Student: How does a nanobody grip a site made largely of strands, where exposed backbone and greasy side chains lie among acidic ones? The target is a bacterial serine/threonine protein kinase, possibly just one domain.

Target: MFSQTQTLNMAFPNQTIYNAGQAGQGTAPATVDFVALSPNEYNVTEAQGTATFPISGISKVRNNDGGTTFNGEVRAVTDGFKPSDGQQIKVSLVLRDKQGAIIYGEMAFVDWPDNGQSMPFSILVYDLPDYTSYESYAQIW

Starting nanobody: QVQLVESGGGLVQVGGSLRLSCVVSGSISNLNLMGWYRQAPGKRREMVADIYRFGITNYAGSVKGRFTISRDNAKKTSYLQMNNVKPEDTGVYYCRLMTRSTYWGQGTQVTVSS

Tutor: It has to cover the nonpolar surface while giving polar groups partners to replace the water they lose. Every structure and outcome here is predicted by computer, with no binding measured. Numbering is sequential along each chain.

Student: What does R96Q do? In the binder's CDR3, Arg96 forms a salt bridge with target Glu106.

Tutor: The design comes out far behind in the prediction, with no reliable placement on the target. Neutral glutamine probably cannot replace the charge pairing.

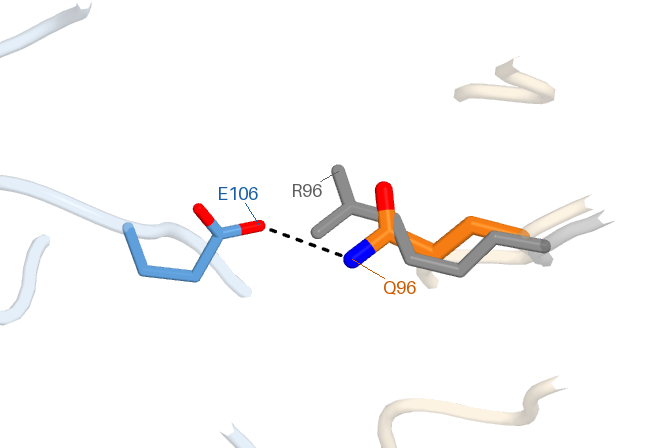
R96Q beside target Glu106, with the old side chain gray, the new one orange and target residues blue. Throughout, dashed lines are the polar contacts of just the one model drawn; the text follows the consensus of the predictions, so the two can differ.

Student: And S101F, where CDR3's Ser101 only grazes target Ser122?

Tutor: Predicted binding is essentially unchanged, so the start remains the working design. Phe101 rests against target Phe121 and Ser122, and binder Arg100 reaches target Met119 and Pro120, without evident benefit.

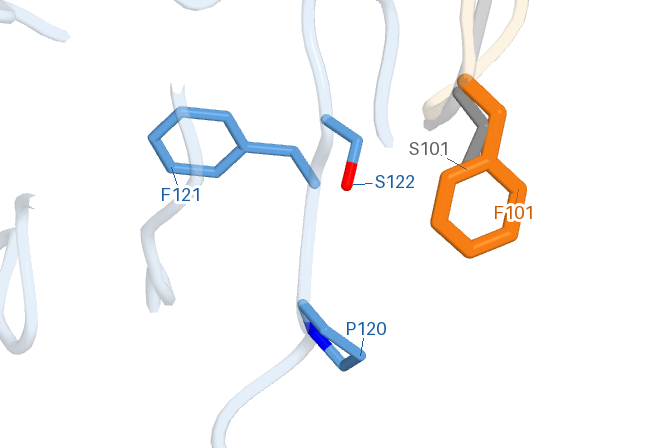
S101F with target Pro120, Phe121 and Ser122.

Student: What about N58G with R96L? CDR2's Asn58 brushes target Gln4 and Thr5, while Arg96 has its salt bridge.

Tutor: The pair is predicted to impair binding severely, and no dependable complex emerges. Losing the charge again is the likely cause, though N58G may contribute.

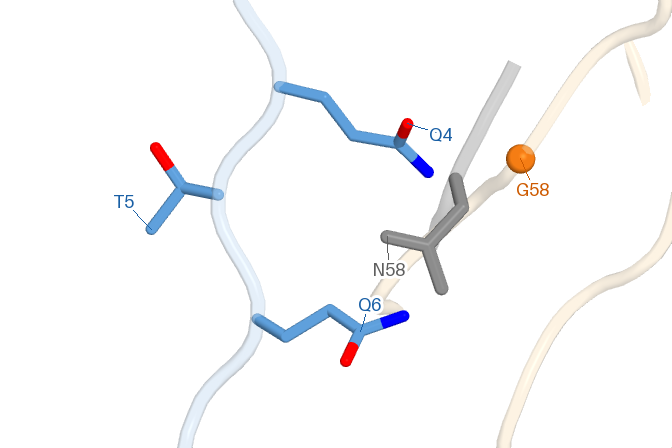
N58G near target Gln4, Thr5 and Gln6.

Student: How about M98A with R100Q? Binder Met98 lies against target Met107 and Phe109. Binder Arg100 touches target Val110 and makes backbone hydrogen bonds with Phe109 and Ser122.

Tutor: This comes out ahead in the prediction and becomes the working design. Ala98 retains Phe109, and Gln100 keeps arginine's contacts. Framework Tyr37 and Gln39 gain hydrogen bonds to target Glu106 and Asp127, respectively. Less bulk may let the binder settle differently.

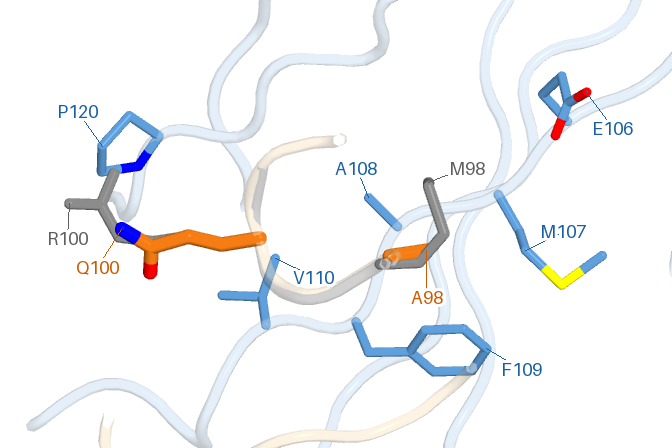
M98A and R100Q with target Met107, Phe109, Val110 and Pro120.

Student: Then Y52F with Q100R? CDR2's Tyr52 contacts target Met107, Phe109 and Trp141, and Gln100 has those backbone bonds.

Tutor: The prediction stays about level, and neither is kept. Both positions retain their contacts. Position 100 seems to work mainly through its backbone, hinting that M98A matters more in the earlier pair.

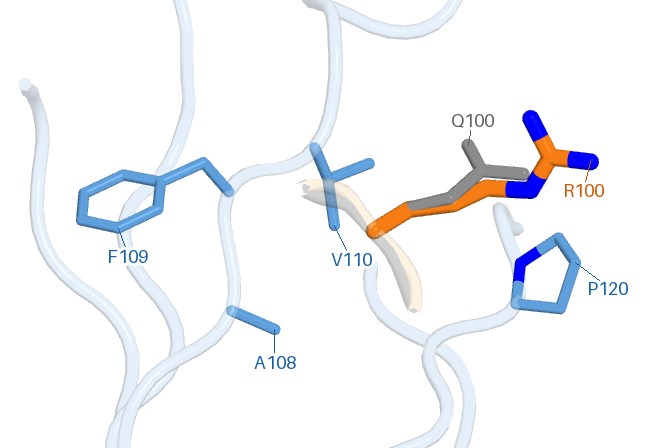
Q100R with target Ala108, Phe109, Val110 and Pro120.

Student: In CDR1, Leu33 leans on target Met107 and Phe109. What happens with L33Y?

Tutor: It is predicted to bind about equally well, so leucine stays. Tyrosine touches the same pair, and contacts gained and lost elsewhere may cancel.

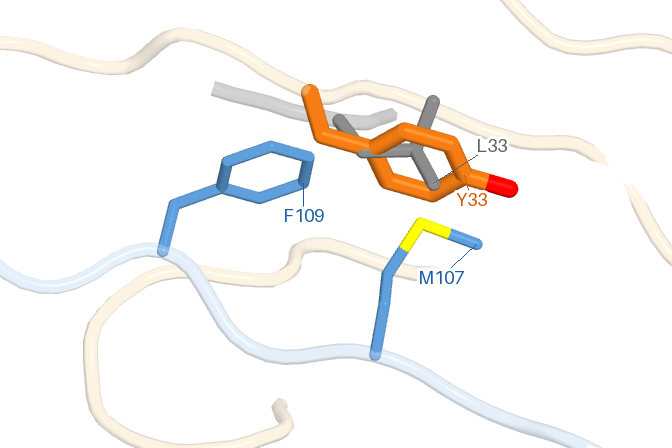
L33Y beside target Met107 and Phe109.

Student: What does S101F do in this working design, where Ser101 still only skims target Ser122?

Tutor: Here it is predicted to improve binding, and it is kept. The ring again meets target Phe121 and Ser122, while binder Gln100 trades its Val110 contact for a hydrogen bond to target Pro120's backbone. The packing apparently pays off alongside Ala98 and Gln100, though the contacts don't explain why.

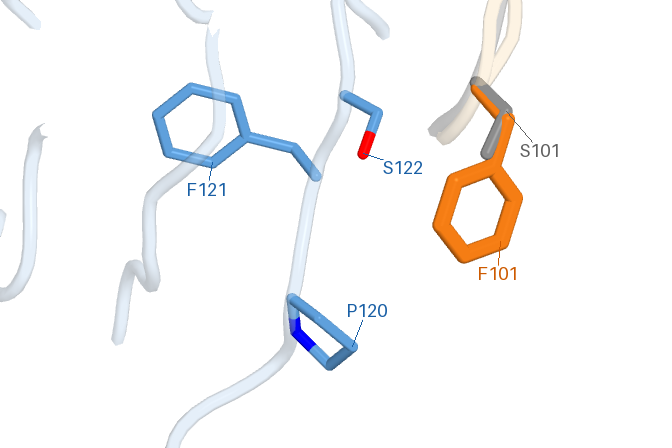
S101F near target Pro120, Phe121 and Ser122.

Student: And R53N with T99F? CDR2's Arg53 touches target Gln88, and CDR3's Thr99 pairs backbones with target Phe109.

Tutor: That design is predicted to bind much worse. Asn53 has no lasting contact, and Phe99 meets target Asp111 but loses the backbone bond. Binder Phe101 also leaves target Phe121. Either change could be responsible.

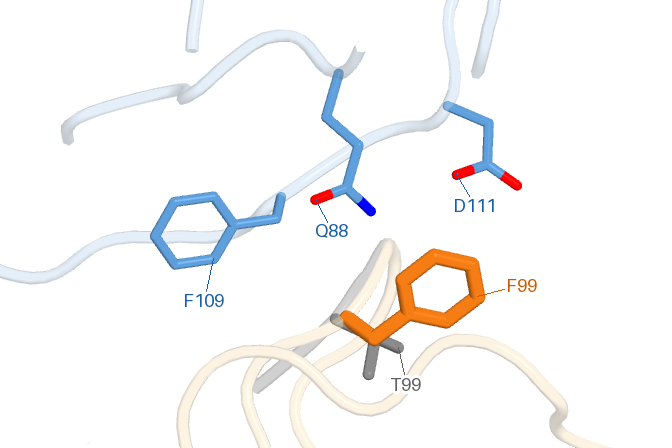
T99F with target Gln88, Phe109 and Asp111.

Student: What of L33W with F101R? Leu33 sits against target Met107 and Phe109, and Phe101 against target Phe121 and Ser122.

Tutor: Together they come out behind in the prediction. Trp33 keeps leucine's partners, but Arg101 loses Phe121, and binder Gln100 loses its bond to Pro120. Lost aromatic packing is a plausible cause, as is tryptophan's bulk.

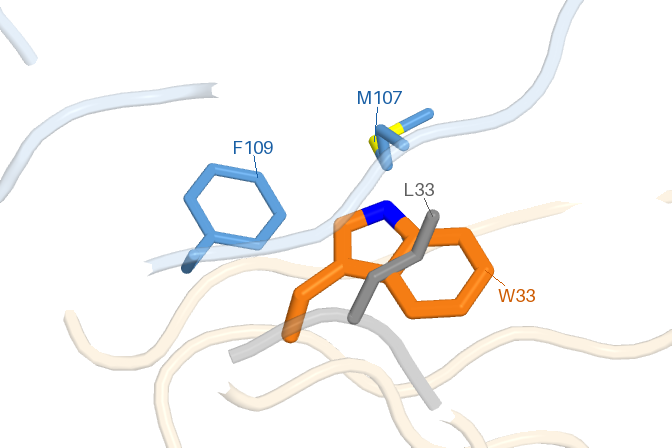
L33W beside target Met107 and Phe109.

Student: Suppose F101N comes with T102I? Next to Phe101 and its ring contacts, binder Thr102 touches target Ile123 and Leu124 and hydrogen-bonds to the backbone of Ser122 and Leu124.

Tutor: Predicted binding is far worse, with no trustworthy arrangement of the chains. Removing both the ring and threonine's hydroxyl may loosen CDR3 from this strand.

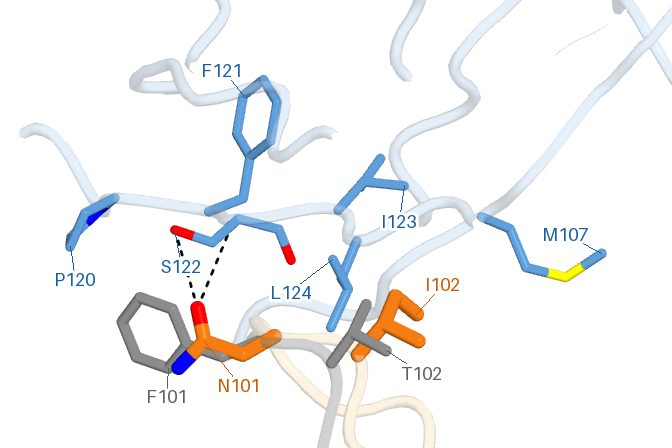
F101N and T102I with target Phe121, Ser122, Ile123 and Leu124.

Student: How does Y52K fare, given Tyr52's contacts with target Met107, Phe109 and Trp141?

Tutor: The change is predicted to impair binding. Lys52 keeps only Trp141, suggesting that a flexible, charged chain covers this nonpolar patch less well than a ring.

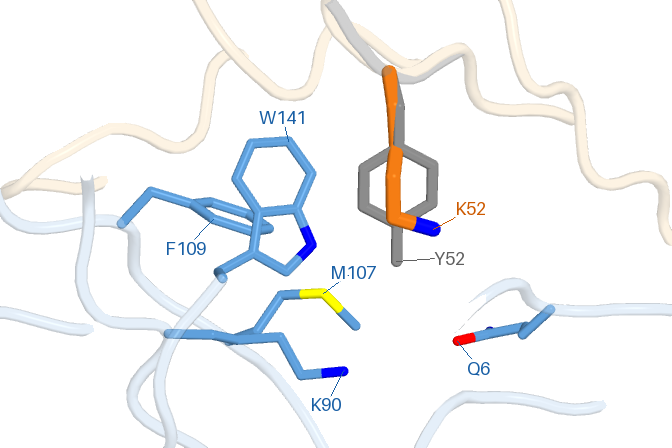
Y52K among target Lys90, Met107, Phe109 and Trp141.

Student: And Y52F alone, at that same patch?

Tutor: It makes no clear difference to the prediction, so tyrosine stays. Phenylalanine preserves the contacts, implying that the hydroxyl is dispensable.

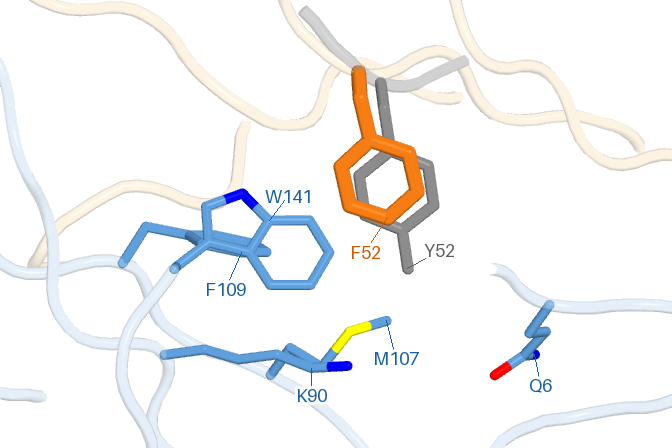
Y52F among target Lys90, Met107, Phe109 and Trp141.

Student: What about T99Y, where Thr99 has its backbone bond to target Phe109?

Tutor: It comes out about even in the prediction and is not kept. Tyr99 preserves that bond, and both touches and hydrogen-bonds to target Asp111. A ring can evidently fit, so the setback with R53N and T99F may reflect losing Arg53, or phenylalanine's lack of a hydroxyl.

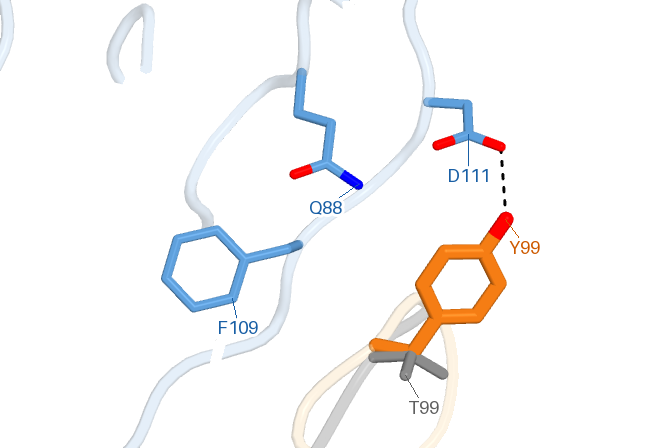
T99Y with target Gln88, Phe109 and Asp111.

Student: CDR1's Asn30 hydrogen-bonds to target Asp111. What follows from N30R?

Tutor: The design is predicted to bind better and becomes the working design. Arg30 forms a salt bridge with Asp111, lies along target Gly86 and Gln88, and hydrogen-bonds to Gly86's backbone. Its charge and reach probably both help.

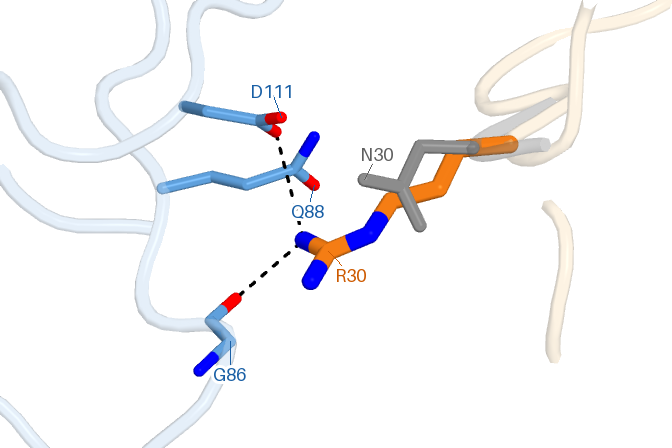
N30R with target Gly86, Gln88 and Asp111.

Student: And R30L with Y52K? Arg30 has those contacts, and Tyr52 still covers target Met107, Phe109 and Trp141.

Tutor: The prediction puts this far behind. Leu30 hardly reaches Gln88 or Asp111, and Lys52 again holds only Trp141. The lost salt bridge probably compounds the cost of Y52K.

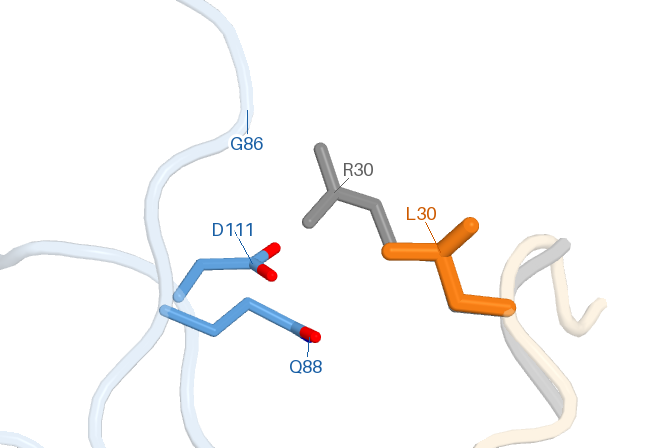
R30L with target Gly86, Gln88 and Asp111.

Student: Which design is best overall?

Tutor: The one carrying N30R, M98A, R100Q and S101F. It is predicted to bind far better than the start, with a confidently modelled interface.

Final nanobody: QVQLVESGGGLVQVGGSLRLSCVVSGSISRLNLMGWYRQAPGKRREMVADIYRFGITNYAGSVKGRFTISRDNAKKTSYLQMNNVKPEDTGVYYCRLATQFTYWGQGTQVTVSS

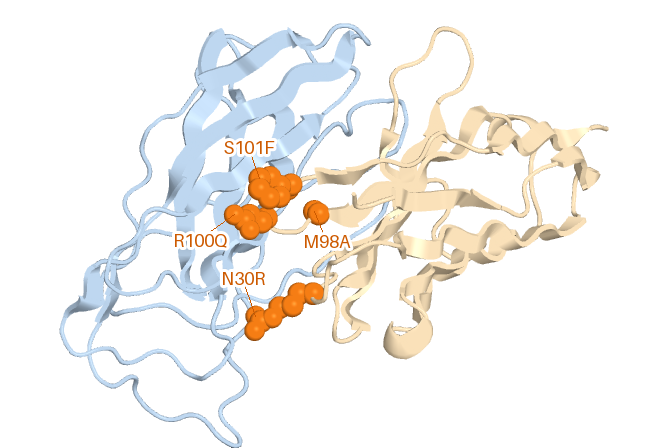
The final complex, with the target pale blue, the binder pale orange and side chains that differ from the start as orange spheres.

Student: So what does this target want from a binder?

Tutor: The predictions favor arginines facing its acids: binder Arg96 at target Glu106, and Arg30 at Asp111. They favor rings on its nonpolar patches: tyrosine or phenylalanine at binder position 52 against target Met107, Phe109 and Trp141, and binder Phe101 against target Phe121, accompanied by Ala98 and Gln100. Leucine suffices at binder position 33.

Binder positions 99, 100 and 102 pair backbones with the target's strands at Phe109 and Ser122. The first two tolerate some variation, while threonine is the safer choice at 102. Framework Tyr37, Gln39 and Trp104 extend the modelled interface.

The predictions argue against neutralizing Arg96 or putting lysine at 52. Less certainly, because the changes come in pairs, they discourage replacing binder Arg53 or Thr102, or making 101 polar. Extra contacts alone do not guarantee better predicted binding.